A tryptophan in the target's first helix stood at one side of the site we will be looking at, which ran across the final helix to a neighbouring pair of strands. The target was a rhodanese-related sulfurtransferase from Bacillales, possibly just one domain of it, and the binder was an antibody Fv.

Target sequence: MDILNWLEHWFHNNCNGDWEHCHGIRIGTLDNPGWCVEISLFETYLEDSPFRNVKIERSNDDWIHCTAEDNVFKGYGGVKNLEEILNIFRKWASG

Starting design: VH: EVQLVESGGGLVQPGRSLRLSCTTSGFTFKYRLMSWFRQAPGKGLEWVGFIDLEMVGATAEYAAFVKGRFTISRDDSRSIAYLQMTSLKPEDTAVYYCSRLRHGEEIFSYWGQGTLVTVSS VL: DILMTQTPLSLSVTPGQPASISCKSSQSLSELSLIIELYWYLQKPGQSPQLLIYEVSNRKSGVPERFSGSGSGTDFTLKIRRVEAEDVGVYYCMQDNLLPPTFGQGTKVEIK

Predicted structure:
Amino acid sequence: MDILNWLEHWFHNNCNGDWEHCHGIRIGTLDNPGWCVEISLFETYLEDSPFRNVKIERSNDDWIHCTAEDNVFKGYGGVKNLEEILNIFRKWASG
Amino acid sequence: EVQLVESGGGLVQPGRSLRLSCTTSGFTFKYRLMSWFRQAPGKGLEWVGFIDLEMVGATAEYAAFVKGRFTISRDDSRSIAYLQMTSLKPEDTAVYYCSRLRHGEEIFSYWGQGTLVTVSS
Amino acid sequence: DILMTQTPLSLSVTPGQPASISCKSSQSLSELSLIIELYWYLQKPGQSPQLLIYEVSNRKSGVPERFSGSGSGTDFTLKIRRVEAEDVGVYYCMQDNLLPPTFGQGTKVEIK
Repeated sequence: MDILNWLEHWFHNNCNGDWEHCHGIRIGTLDNPGWCVEISLFETYLEDSPFRNVKIERSNDDWIHCTAEDNVFKGYGGVKNLEEILNIFRKWASG
Repeated sequence: EVQLVESGGGLVQPGRSLRLSCTTSGFTFKYRLMSWFRQAPGKGLEWVGFIDLEMVGATAEYAAFVKGRFTISRDDSRSIAYLQMTSLKPEDTAVYYCSRLRHGEEIFSYWGQGTLVTVSS
Repeated sequence: DILMTQTPLSLSVTPGQPASISCKSSQSLSELSLIIELYWYLQKPGQSPQLLIYEVSNRKSGVPERFSGSGSGTDFTLKIRRVEAEDVGVYYCMQDNLLPPTFGQGTKVEIK
């Protein structure tokens, strides 16, 4: 299953009439430039789950920072790293 | 404690079918991707396939050499993963392992003790 | 598929001496991803595989400090600083950066 289709299923499974209004998923861009991914973990099975932080930089265009503090997955990366951020989330969420 | 126990192995004739079970405990099975591996006698390890979470469609992926013949499924209510093998060949003779490879802050790699499948006339 | 090639396929080591196992991938794992999913397993005689090293160089909890992993690109190495009797078995590298996950052929380590 490709990563976007996987994420759609994950999102849909967490929709309950409330979660998607108060929390949800945000994907946007950074000024540097790059990508920002924020996924709320509140009221999901990932709430309070341990996450091993990722901080890797190879170049200005190829870098990634991922954390899951305060029940929000936050993935930041370079212009080429959106899919990789989402795959980090998927591998953690599926175990 | 995390436990994985494979069962259902045995001697079977070529062209027949067999279903293996991976009975699990000690973790929340429905939130974990489950993998199958095999090891022919005296040989190395090979990946057979995996099954993803039911919440994301329970999609499975397979190694090329078993695609179309093997089917992985899961029963989250019983915490069991299955490997349905059909059209078995002598080269499918192996110890089959189920595994939960990694998760979370520290990588936990859990393997069952394996179940032997022998495909012979 | 990414082919993983281990050398040597067999080692006979005097207790207390070092051992080194090489694993080479048919394509660069570091070009596929920032996180290199290169793992080392030990399969002791009659046992299931057990994880020693994850993501190239991280020891799994409980794995002795005499084990270390290193490498990047296509070249990866497992080192055992001082081999002990309990270290006998077959060592496998495995990559999970690209589906399907693939293993090296294994390196059998024996005590002389």

Every structure and binding outcome here was computed, and nothing was measured. Numbering runs sequentially along each chain rather than by an antibody scheme. Binder residues are labelled heavy or light.

At the start, the second heavy loop lay against that tryptophan, target W6, and its neighbours, while the first light loop reached the strands. This starting sequence was our initial working design, the best so far, on which each trial was built.

## Trial 1

Predicted binding after heavy R32H/R102S was worse than that of the working design. Old and new residues alike only grazed the target's tail, position 32 at S94 and G95 and position 102 at G95. Heavy L101 and H103 gained contacts with that tail, but light L34 lost its packing against target E84, and light I35 against target V54. Those distant losses may have outweighed the gains.

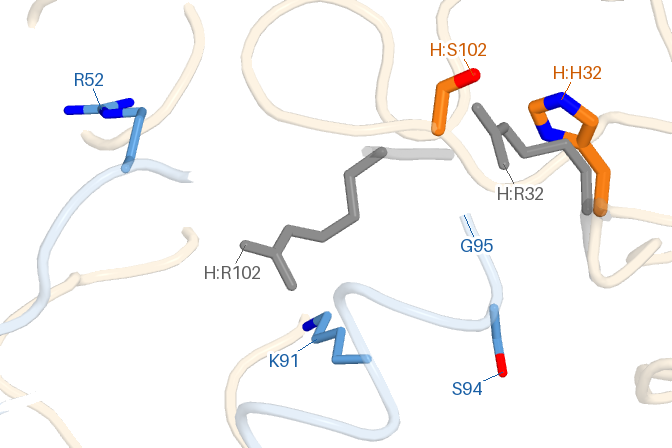
Heavy R32H/R102S near target R52, K91, S94 and G95, with old side chains gray, new ones orange and target residues blue, as in all the close-ups. In every panel, a dashed line is a polar contact in that particular model; only those that persist from model to model count as bonds in the text.

## Trial 2

As a result of heavy Y31L/L33D, predicted affinity fell sharply. In the first heavy loop, Y31 had rested against target Y45, and L33 had covered target S94 while the two backbones shared a hydrogen bond. The variant could not be placed reliably. Losing an aromatic ring or putting a charge at a packed position could each have been responsible.

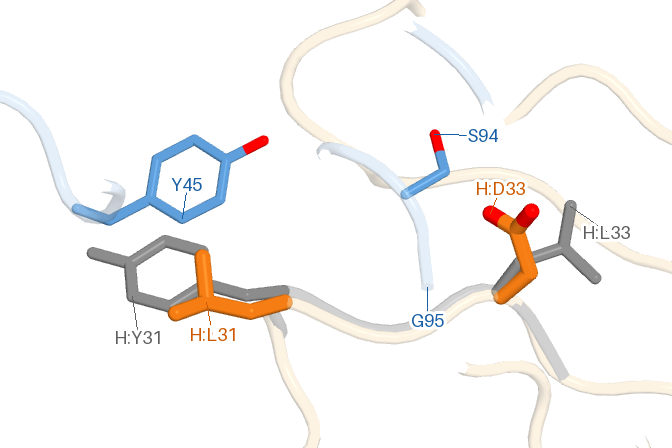
Heavy Y31L/L33D laid onto the earlier pose, with target Y45, S94 and G95.

## Trial 3

For heavy Y31P with light S33G/E37D, the prediction was a major setback. No dependable pose emerged, so we can only reason from the old contacts. Proline removed the ring beside target Y45, glycine removed the hydroxyl available to target E84, and aspartate shortened the acid that had formed a salt bridge with target K91.

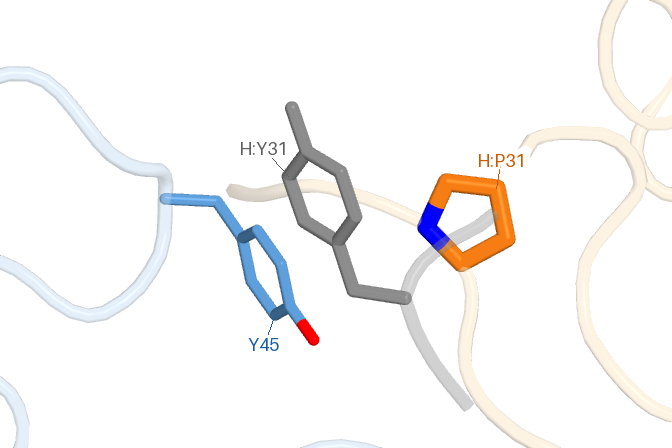
Heavy Y31P laid onto the earlier pose, beside target Y45.

## Trial 4

In the light S33Y/L34D variant, the modelled interaction was greatly weakened. Light L34 had nestled among target I56, R58, D62, W63, I64 and E84, with light S33 hydrogen-bonding to E84. The new arrangement was uncertain. An aspartate would probably be unwelcome in a partly greasy pocket already flanked by acids, although the bulky tyrosine could also have interfered.

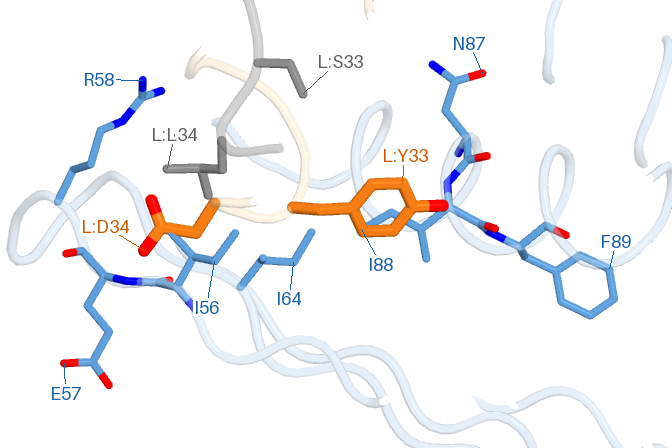
Light S33Y/L34D laid onto the earlier pose, with target residues including I56, R58, I64 and I88.

## Trial 5

With heavy R32H/H103Y, binding was predicted to be better than that of the working design. Position 32 still only brushed target S94 and G95. But where H103, in the third heavy loop, had scarcely reached target G95, the tyrosine lay against target F51, K91, W92 and G95. Heavy L101 also met the tail and light I35 gained a backbone hydrogen bond to target E84, while heavy M55 lost target W10.

A larger ring suits a patch of aromatics and lysine methylenes, which makes the tyrosine a plausible contributor, though it was not tested alone. Both mutations were carried forward.

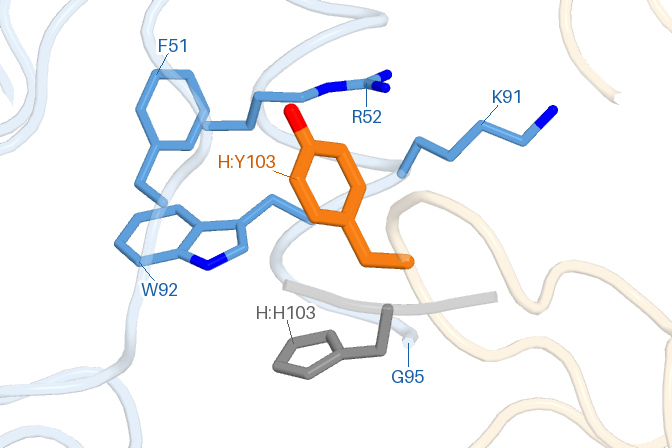
Heavy H103Y with target F51, R52, K91, W92 and G95.

## Trial 6

Heavy Y31F/Y103M with light I35T brought a steep drop in expected affinity. The variant had no trustworthy pose. It gave up the hydroxyl at heavy 31, the newly acquired ring at heavy 103, and an isoleucine that had fitted against target V54, I64 and I88. Threonine is small and polar for such a hydrophobic patch, but the three effects could not be separated.

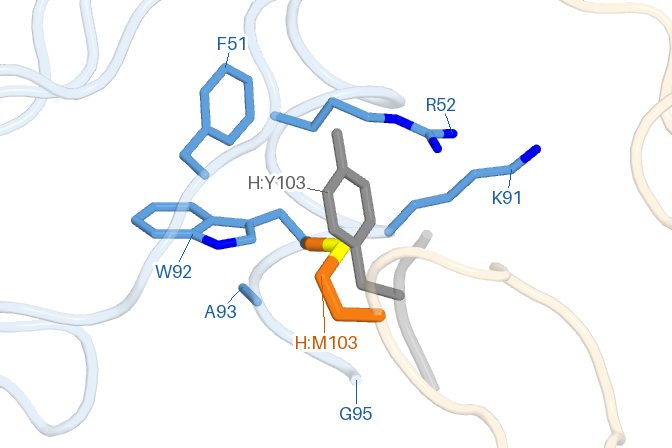
Heavy Y103M with target residues including F51, K91, W92 and G95.

## Trial 7

The computed verdict on heavy G104L with light Y39N/E55G was a large setback. Heavy 104 went from skimming target R52 to making a backbone hydrogen bond with it. However, light 55 lost its salt bridge to that same arginine, and light 39 lost its faint touch on target K91. The missing charge pair was a likely cost, though not an isolated one.

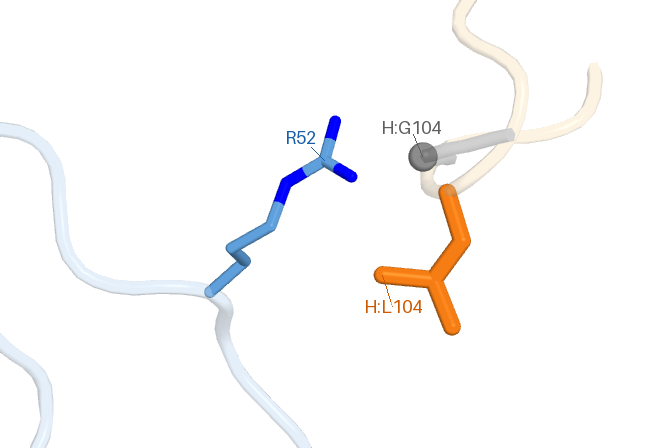
Heavy G104L beside target R52.

## Trial 8

In the heavy F108K variant, the predicted interaction was strengthened. Neither residue, at the base of the third heavy loop, kept any lasting contact with the target. Elsewhere, heavy H32 gained a hydrogen bond to the backbone of target G95, heavy G104 paired its backbone with that of target R52, and heavy V56 met target H9. Heavy L53 lost target Y45, and heavy L101 slipped off the tail.

This mutation came alone, so it earned the credit, perhaps by changing how the loop sat. It joined the working design.

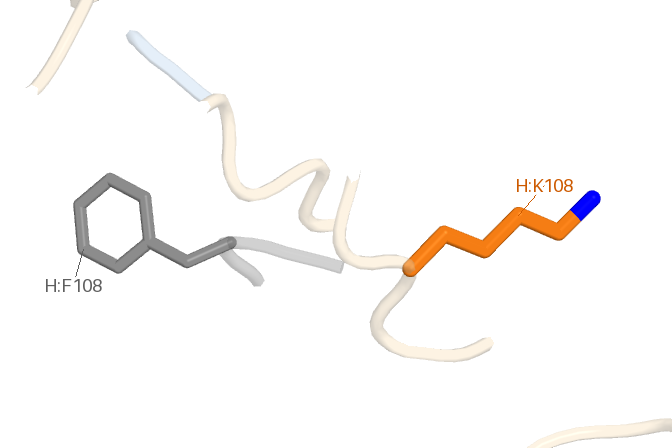
Heavy F108K, with the old binder laid onto the new pose and no target residue close enough to draw.

## Trial 9

After heavy L101M with light P101K, predicted binding was on par with the working design. Heavy 101 stayed at the fringe of target G95, and light 101, in the third light loop, stayed clear of the target. Heavy R102 gained hydrogen bonds to the backbone of target W92 and A93, and heavy L33 met G95, but heavy H32 lost G95 and heavy E105 lost target P50. The exchanges seemed to cancel, and the pair was set aside.

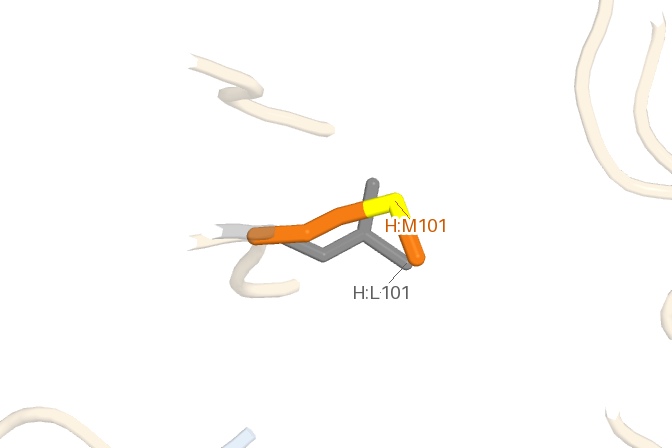
Heavy L101M, with no target residue close enough to draw.

## Trial 10

As a result of heavy L33R/D52E with light L34A, modelled affinity decreased greatly. The arginine kept the backbone bond to target S94 and added a bond to G95, but brought positive charge close to target R90 and K91. Heavy D52 had hydrogen-bonded to target W6 and S94 and formed a salt bridge with R90, whereas the longer glutamate made none of these bonds.

Light A34 retained its backbone bond to target E84 but, of the whole pocket, packed only against I56. Heavy H32 and light S30 also lost hydrogen bonds. Repulsion, a misplaced acid and an underfilled pocket were all possible causes.

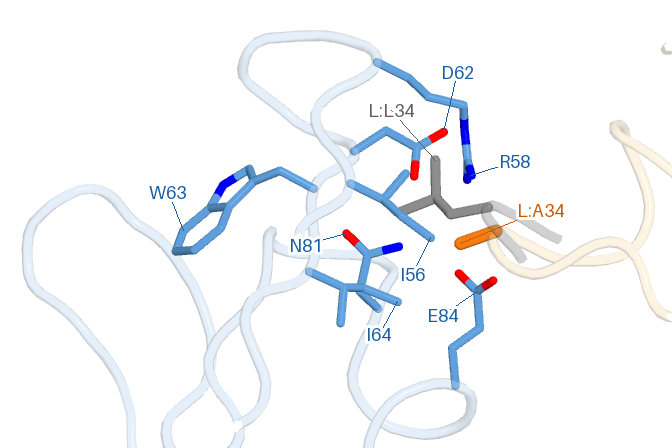
Light L34A among target residues including I56, R58, W63, I64 and E84.

## Trial 11

Heavy Y31I, on its own, was a large predicted setback. Isoleucine still touched target Y45, but neighbouring heavy H32 lost its packing and hydrogen bond to target G95. Hydrophobic contact alone was apparently not enough, and the tyrosine may have helped position the loop. That reading also fitted the leucine, proline and phenylalanine variants, although each carried other mutations.

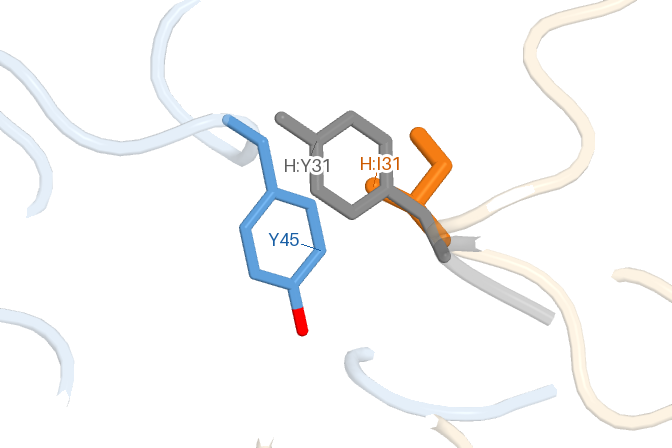
Heavy Y31I beside target Y45.

## Trial 12

In the heavy A58G/R102S variant, the computed interaction was preserved. Position 58, in the second heavy loop, held no contact either way. Serine at 102 only grazed target G95, where arginine had packed, and heavy H32 and V56 lost packing against target G95 and H9. These contacts seemed dispensable here, and the working design stayed unchanged.

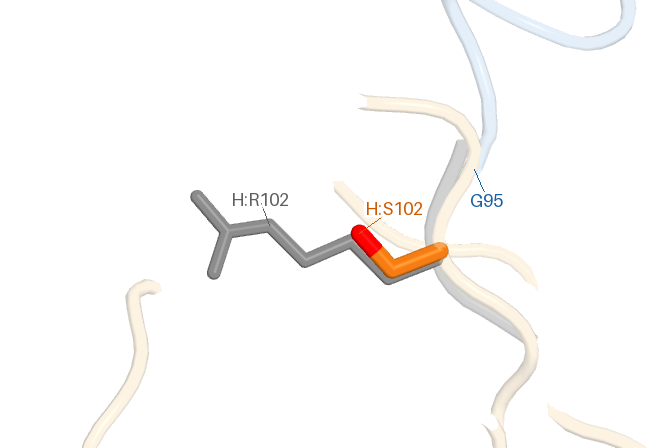
Heavy R102S beside target G95.

## Trial 13

Predicted binding after heavy D52F/M55G with light L34F was far worse than that of the working design. No pose could be assigned with confidence. Phenylalanine could not supply the polar bonds of heavy D52, glycine removed the methionine lying across target W10, N13 and Y45, and a rigid ring may have fitted poorly in the pocket of light L34.

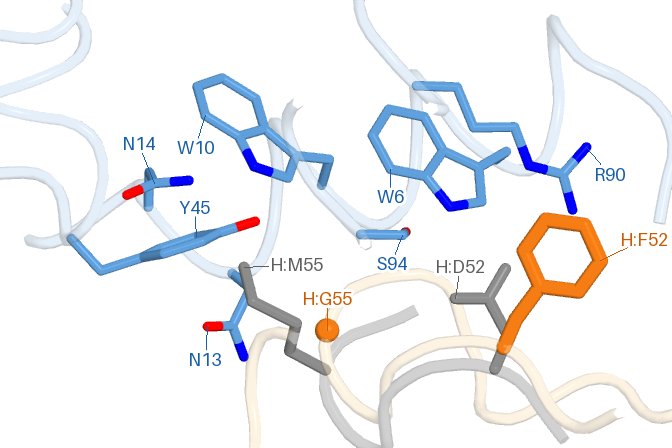
Heavy D52F/M55G laid onto the earlier pose, with target residues including W6, W10, Y45, R90 and S94.

## Trial 14

With heavy M55T and light E31Y/E37T, expected affinity dropped heavily. Again the placement was unreliable. Light E31 had been only marginally in contact with target R58, but the other two had clear roles. Threonine would lack both methionine's reach toward target W10 and Y45 and glutamate's charge for target K91.

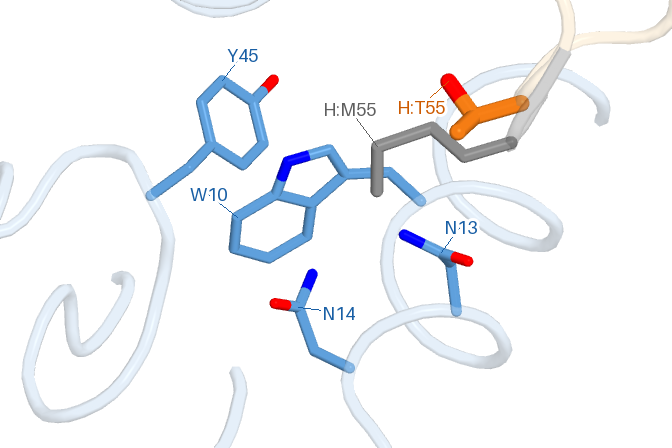
Heavy M55T with target W10, N13, N14 and Y45.

## Trial 15

For heavy L101M/R102S with light P101K, the prediction was an improvement. Heavy M101 and S102 just brushed target G95, and light K101 made no steady contact. Heavy Y103 gained packing against G95 as heavy H32 lost it.

This was trial 9 plus R102S, so the serine made the difference in this setting. Yet it had accompanied a loss in trial 1 and no change in trial 12. Its effect seemed to depend on context, and the contacts did little to explain it. All three mutations were carried forward.

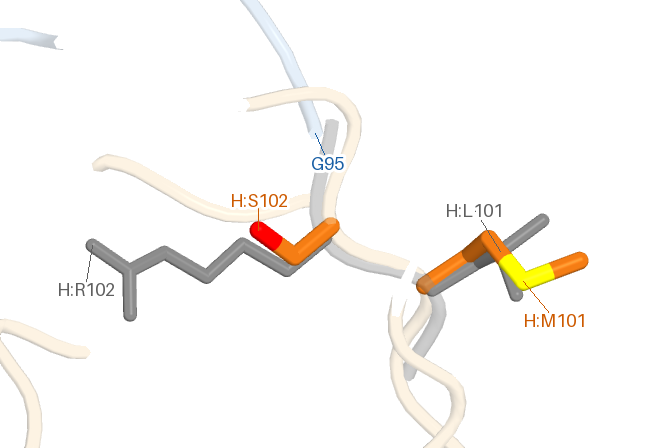
Heavy L101M/R102S beside target G95.

## Trial 16

In the heavy L33Y/M101Y/G104W variant, the predicted interaction was much weakened. Y33 kept the backbone bond to target S94 and added packing, while Y101 remained peripheral. W104 reached target S49, P50 and G95, but the glycine's backbone bond to target R52 disappeared. Heavy Y103 lost G95, and light I35 lost its bond to target E84 while gaining I56. The added bulk may have displaced more useful contacts.

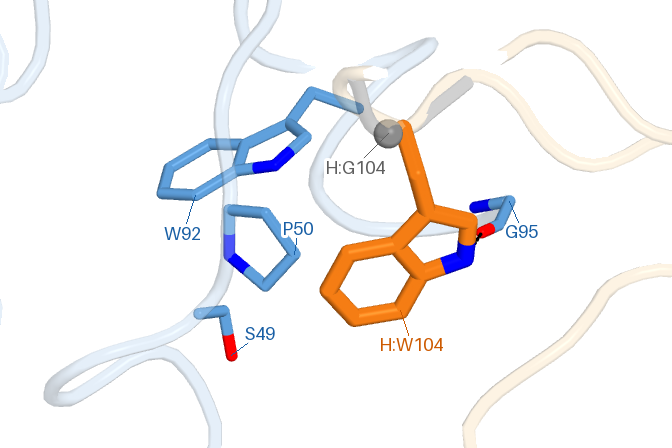
Heavy G104W with target S49, P50, W92 and G95.

## What the target wanted

The best design was that of trial 15, carrying heavy R32H/L101M/R102S/H103Y/F108K and light P101K. It was predicted to bind far better than the start, with a confidently modelled interface.

Final design: VH: EVQLVESGGGLVQPGRSLRLSCTTSGFTFKYHLMSWFRQAPGKGLEWVGFIDLEMVGATAEYAAFVKGRFTISRDDSRSIAYLQMTSLKPEDTAVYYCSRMSYGEEIKSYWGQGTLVTVSS VL: DILMTQTPLSLSVTPGQPASISCKSSQSLSELSLIIELYWYLQKPGQSPQLLIYEVSNRKSGVPERFSGSGSGTDFTLKIRRVEAEDVGVYYCMQDNLLPKTFGQGTKVEIK

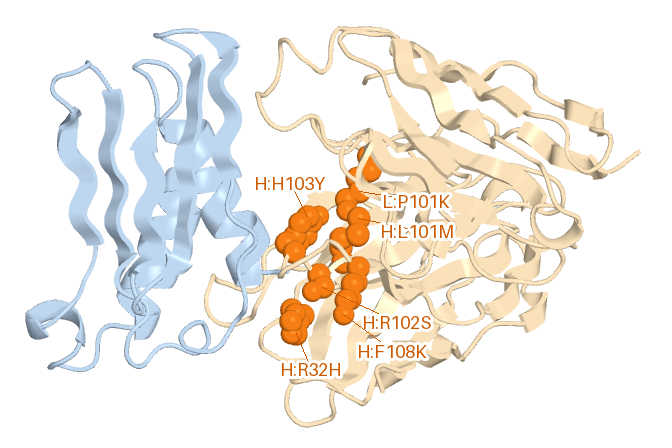
The whole final complex, with the target pale blue, the binder pale orange and side chains that differ from the start as orange spheres.

So what should we take away? The predictions favored aliphatic side chains at light L34 and I35, filling the surface around target V54, I56, I64 and I88, and hydrophobic cover from heavy M55 and V56 around target W6 and W10. They favored tyrosine at heavy 31 against target Y45, and at heavy 103 against target K91 and G95. The target's basic residues were met by acids: heavy D52 for R90, light E37 and D96 for K91, and light E55 for R52. Backbone bonds from heavy L33 to target S94 and from heavy G104 to target R52 completed the fit.

Away from the contact surface, the predictions favored lysine at heavy 108. They went against replacing heavy Y31 and, with the caution that these mutations came in groups, against shrinking or charging light L34, removing or resizing those acids, placing positive charge at heavy 33, and crowding heavy 104 with a large side chain.